Scientist: The target is the bacterial YCII protein: MKFAVIIEYGPDKQEVKAHHPAHREYLHRFLENGQLRAAGSFAEDAGSLWILDAEGADAVDKIVKSHPYVKAGVLSKWEIWPMAFWMAQEAMDAS

The starting nanobody, numbered sequentially along its chain, is: EVQLVESGGGVVQPGGSLRLSCVASRINFRSSAMAWYRQTPGNQRDWLATINSSGSTAYADSVKGRFTVSRDNAKNTVYLQMNSLRPEDTALYYCRDQTTGYWGQGTLVTVSS

This is the structural model for those sequences.
């Protein structure tokens, strides 16, 4: 099942930046194990969106709560939204 | 114009409990993440806990299991329940609107050894 995780950064932008290497490393582990299906940053350093594949909301909550940003207290928002439907377009080499 | 007013600090023995309150005015409280920090002399303010607008919570490892953050949106109030207090919990405790960055004035907690 897929979940959208919505992150907004809090007011301490330098602290967010200081934890960016740990954030990248953390998400990379879930990219490698296939759970992180997509990730993107919002414009103007507002935050990010992650799409995670997991068994349930409790599993996603544990992943989020262990994230370096959450553990450092630098976020103003984190939300977990279960997704009823997922569709993505792959790049086409030829058609 | 934003006001965050902490209360409930005081002197308590090790192993004791205290509940801090922070009443907010002139903010969009329902939409704000609210946080608690503490500070000892000569050090930076340390983050302790955040409660987001939907009531989900996060804690620093140093207080997880001992401290509980909660909110009452009808009263524009955020709480910090502190249990199993230790002398190292002695600090000035601050409420913060984690969305905007505004700070309260702080309330002093002293845990006597």
């Amino acid at each position: 099942m897929k979940f959208a995780v919505i992150i907004e950064y809090g007011p301490d932008k330098q602290e967010v930046k200081a934890h960016h290497p740990a954030h990248r490393e953390y998400l990379h582990r879930f990219l490698e194990n296939g759970q992180l299906r997509a990730a993107g940053s919002f414009a103007e350093d507002a935050g990010s969106l992650w799409i995670l594949d997991a068994e349930g909301a409790d599993a996603v909550d544990k992943i989020v709560k262990s994230h370096p940003y959450v553990k450092a207290g630098v976020l103003s928002k984190w939300e977990i939204w279960p997704m009823a439907f997922w569709m993505a377009q792959e790049a086409m080499d030829a058609s | 114009e934003v006001q965050l007013v902490e209360s409930g600090g005081g002197v308590v023995q090790p192993g004791g409990s205290l509940r801090l309150s922070c009443v907010a005015s002139r903010i969009n409280f329902r939409s704000s993440a609210m946080a608690w920090y503490r500070q000892t002399p000569g050090n930076q303010r340390d983050w302790l806990a955040t409660i987001n607008s939907s009531g989900s919570t996060a804690y620093a490892d140093s207080v997880k299991g001992r401290f509980t953050v909660s909110r009452d949106n009808a009263k524009n109030t955020v709480y910090l329940q502190m249990n199993s207090l230790r002398p190292e919990d002695t600090a000035l405790y601050y409420c913060r609107d984690q969305t905007t960055g505004y700070w309260g004035q702080g309330t002093l907690v002293t845990v006597s050894s």

Colleague: All structures and binding effects here are computed estimates that experiments would have to confirm.

Scientist: Binder T50 and S56, in CDR2, both rest against target W78, and S56 also hydrogen-bonds to it. What would you anticipate from T50I/S56R?

Colleague: A large predicted decline, with no reliable binding pose. Larger side chains may crowd W78, but neither mutation can be singled out.

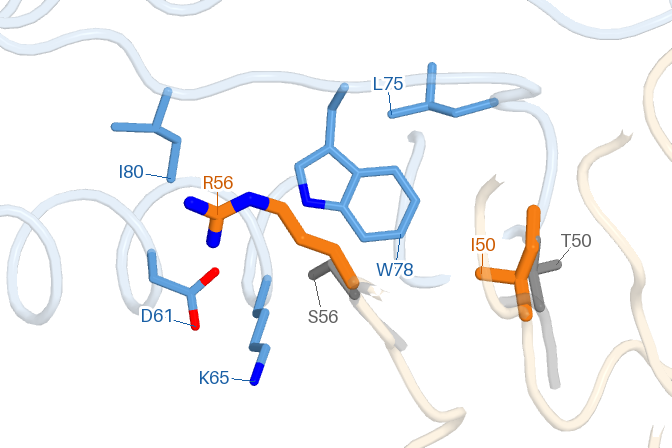
Binder T50I/S56R near target D61, K65 and W78, with old side chains gray, new ones orange and target residues blue. Here and below, any dashes link polar atoms that lie close in one sampled model; the text goes by what most predictions agree on, which may be fewer bonds.

Scientist: Binder A33 sits against target S76, and binder G101 grazes target P11. Does A33W/G101H favour binding or disfavour it?

Colleague: It strongly disfavours predicted binding, and no convincing complex emerges. One or both sites may lack room for a ring.

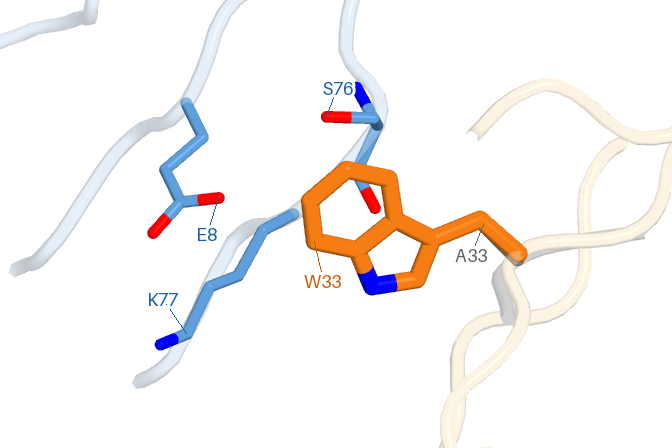
Binder A33W overlaid on the earlier pose, near target E8, S76 and K77.

Scientist: Does S56N/R96H weaken or strengthen the grip? Binder S56 bonds to target W78, while R96, in CDR3, forms a salt bridge with target D12.

Colleague: The modelled grip weakens greatly, and the binder's placement becomes uncertain. Losing the salt bridge could explain it, though this pair cannot show that.

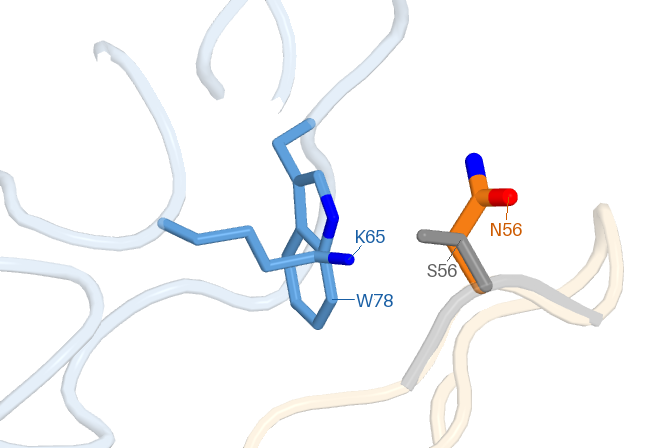
Binder S56N overlaid on the earlier pose, near target K65 and W78.

Scientist: What would you expect from R96H alone, changing only the partner of target D12?

Colleague: A steep drop in predicted binding, again without a dependable pose. Histidine is shorter than arginine and mostly neutral, so it probably cannot sustain the charge pair.

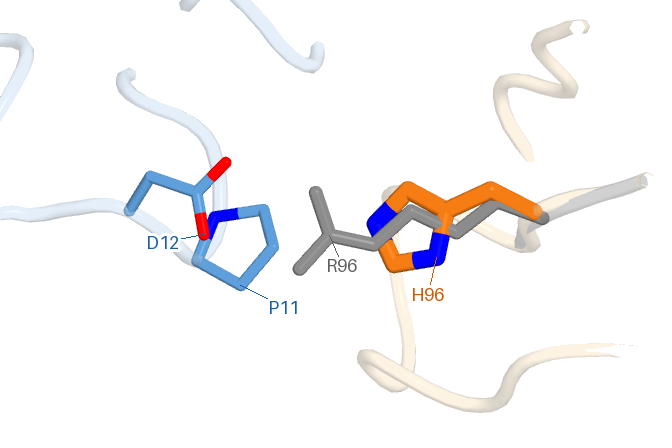
Binder R96H overlaid on the earlier pose, near target P11 and D12.

Scientist: Binder Q98, in CDR3, hydrogen-bonds to the backbone of target G73. Is Q98N favourable or unfavourable?

Colleague: Very unfavourable in the prediction, with no clear docking arrangement. Asparagine keeps the amide but is one carbon shorter, so it may not reach that loop.

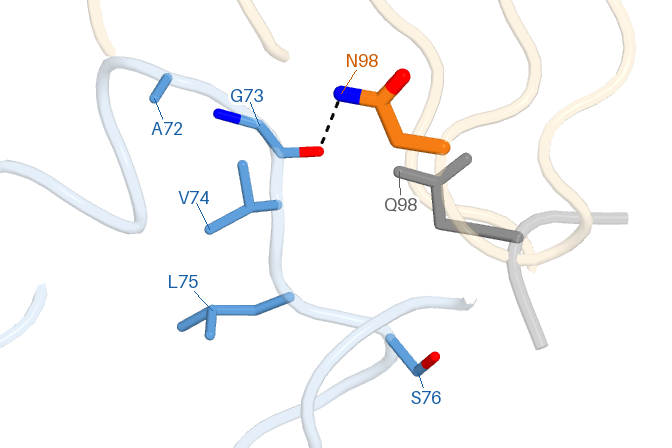
Binder Q98N near target A72, G73 and V74.

Scientist: Binder N52, in CDR2, lies against target W78 and hydrogen-bonds to its backbone. Does N52F loosen or tighten the hold?

Colleague: The computed hold loosens drastically, leaving no trustworthy contacts. Phenylalanine cannot make that bond, and its ring may be too bulky beside the target strand.

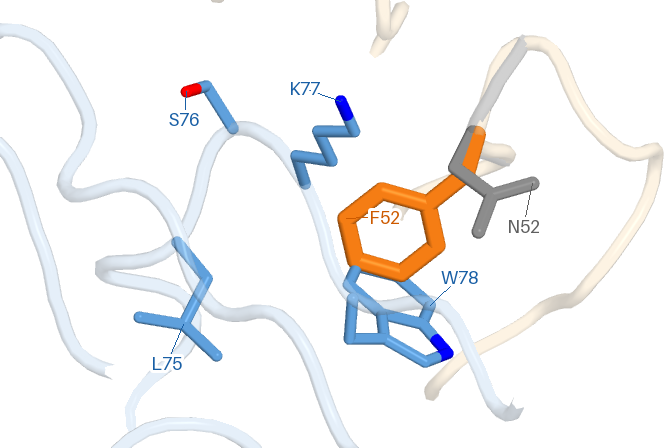
Binder N52F overlaid on the earlier pose, near target S76, K77 and W78.

Scientist: What do you anticipate from S56D, replacing the binder serine that bonds to target W78?

Colleague: A predicted improvement, and it becomes the working design. D56 keeps the packing and hydrogen bond with W78 and adds a salt bridge to target K65. That attraction seems to outweigh repulsion from nearby target D61.

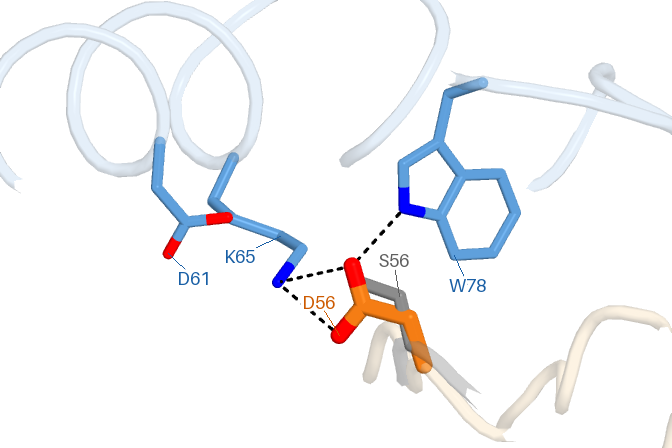
Binder S56D near target D61, K65 and W78.

Scientist: Does D56V/T57S favour binding or disfavour it? It replaces that aspartate and binder T57, whose backbone hydrogen-bonds to target K65.

Colleague: It heavily disfavours predicted binding, and no pose is convincing. Valine cannot make the aspartate's polar contacts, which may matter, but the two mutations are confounded.

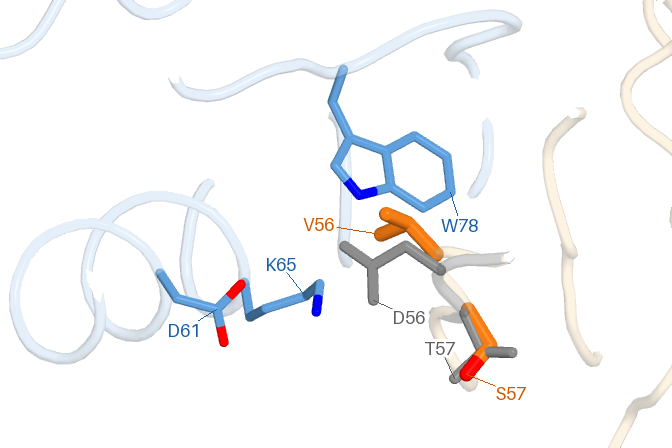
Binder D56V/T57S overlaid on the earlier pose, near target D61, K65 and W78.

Scientist: Binder N52 and D56 both hydrogen-bond to target W78, and D56 pairs with target K65. Does N52T/D56A weaken or strengthen the grip?

Colleague: It strengthens the predicted grip, and both mutations enter the working design. T52 and A56 nestle against W78 without those polar bonds, and binder Q98 gains contact with target P11. Binder T57 loses its bond to K65, while binder W47 and D61 lose their contacts with target K71.

Compact side chains may fit W78 better, and the repulsion from target D61 is gone. Still, the contacts don't fully explain the gain, and neither mutation earns sole credit.

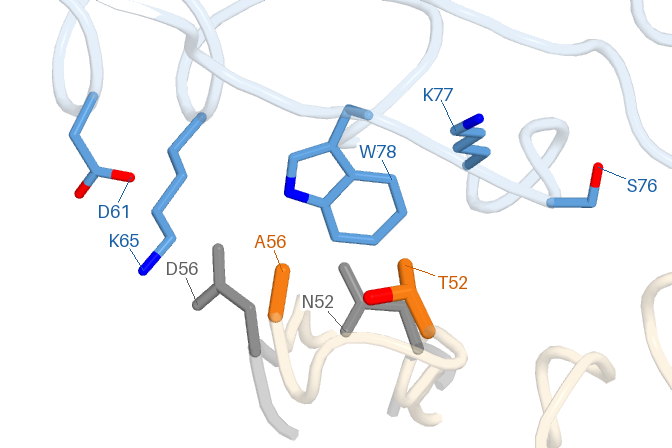
Binder N52T/D56A near target D61, K65 and W78.

Scientist: Binder S54 brushes target E79, and binder R96 still pairs with target D12. What would S54K/R96W do?

Colleague: Predicted binding falls sharply, with no settled pose. Lysine might attract E79, but tryptophan cannot replace the salt bridge, a plausible cause.

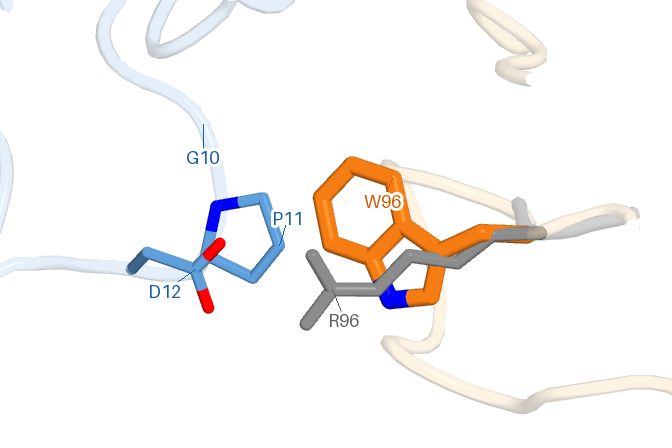
Binder R96W overlaid on the earlier pose, near target G10, P11 and D12.

Scientist: Binder A56 touches target W78, while binder Q98 meets target P11 and bonds to G73. Does A56N/Q98F help or hinder binding?

Colleague: It hinders predicted binding. N56 touches W78 and hydrogen-bonds to its backbone, F98 lies against target G10, P11, L75 and S76, and binder S54 gains a hydrogen bond to target E79. These additions may not repay the lost G73 bond, though either mutation could be responsible.

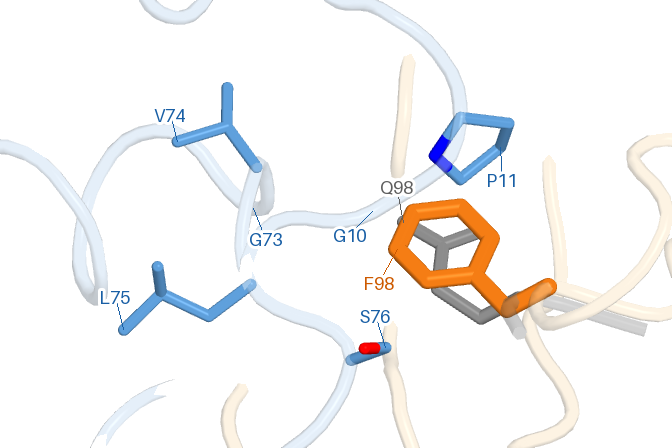
Binder Q98F near target G10, P11, G73, L75 and S76.

Scientist: Does S54Y, at the binder's glancing contact with target E79, loosen or tighten the hold?

Colleague: It greatly loosens the modelled hold, and the binder has no reliable placement. So faint a contact doesn't explain that; perhaps tyrosine crowds the interface edge or disturbs CDR2.

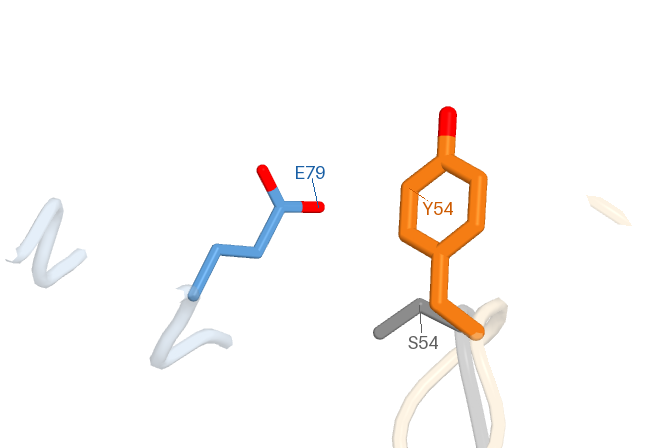
Binder S54Y overlaid on the earlier pose, near target E79.

Scientist: Binder T50 leans on target W78. What would you expect from T50S?

Colleague: A large predicted decline. The binder docks differently, with S50 hydrogen-bonding to the backbone of target A18. Threonine's methyl group may help seat W78.

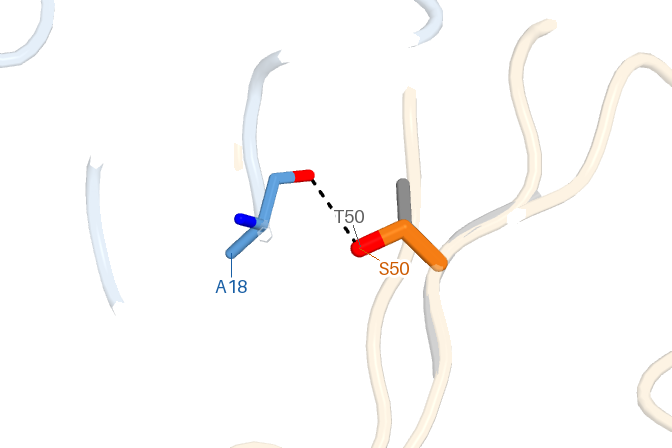
Binder T50S with target A18.

Scientist: Binder R96 pairs with target D12, and binder G101 skims target P11. Is R96Q/G101R favourable or unfavourable?

Colleague: Strongly unfavourable as computed, with no credible pose. Glutamine lacks the charge, and an arginine at 101 apparently cannot compensate, or does harm itself.

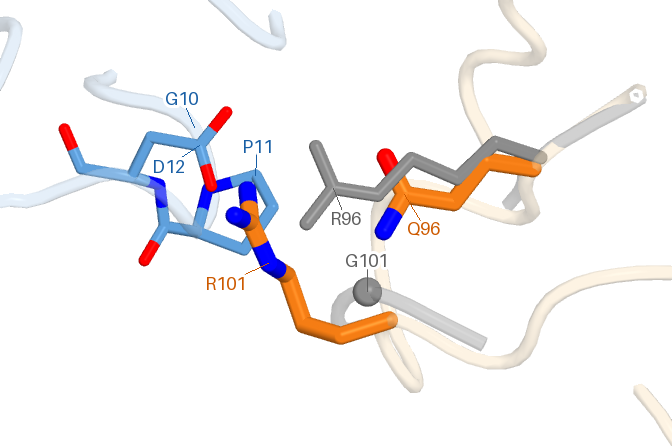
Binder R96Q/G101R overlaid on the earlier pose, near target G10, P11 and D12.

Scientist: With T52 and A56 in the working design, does R96H, opposite target D12, weaken or strengthen the grip?

Colleague: It weakens the predicted grip severely. The pose changes and H96 finds no lasting target contact, again suggesting that the salt bridge anchors the binder.

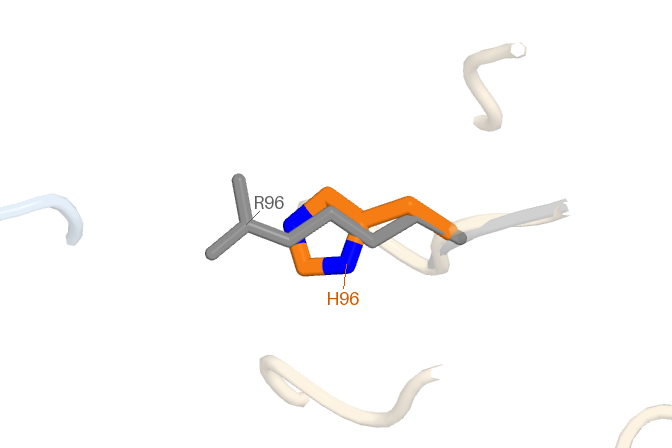
Close-up of binder mutation R96H.

Scientist: Binder T57 now only grazes target K65 and W78. What do you anticipate from T57S?

Colleague: Essentially no predicted change, so the working design keeps T57. Serine grazes the same residues, suggesting the methyl contributes little. That points toward D56V in the earlier D56V/T57S round, although the background differed.

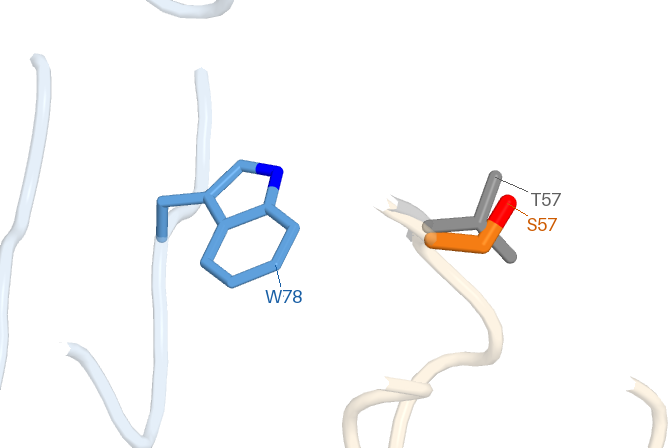
Binder T57S near target W78.

Scientist: Which design comes out best overall?

Colleague: The one carrying N52T/S56A relative to the start, with far better predicted binding and a confidently modelled interface: EVQLVESGGGVVQPGGSLRLSCVASRINFRSSAMAWYRQTPGNQRDWLATITSSGATAYADSVKGRFTVSRDNAKNTVYLQMNSLRPEDTALYYCRDQTTGYWGQGTLVTVSS

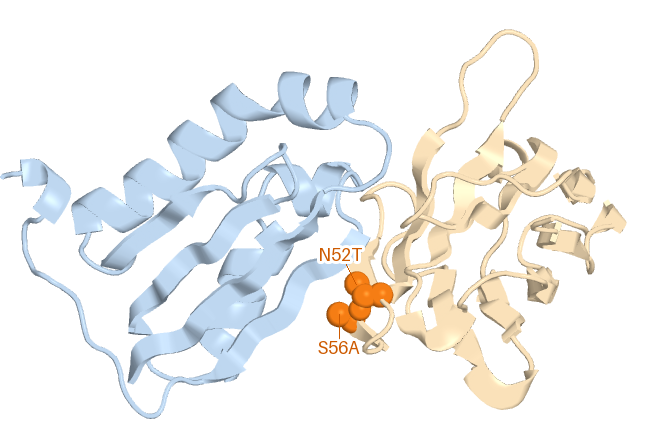
The final complex, with the target pale blue, the binder pale orange and the side chains changed by N52T/S56A as orange spheres.

Scientist: What does this target want from a binder?

Colleague: The predictions favour compact side chains around target W78: binder T50, T52, A56 and A58. They also favour a long, positive R96 for target D12, and Q98, whose amide reaches the backbone of target G73. Binder A33 against target S76, and framework W47 against target A72 and G73, complete the interface.

They argue against replacing binder R96, shortening Q98, trimming T50 to serine, or putting aromatic rings at 52 or 54. A close fit seems to matter more than extra polar bonds around target W78.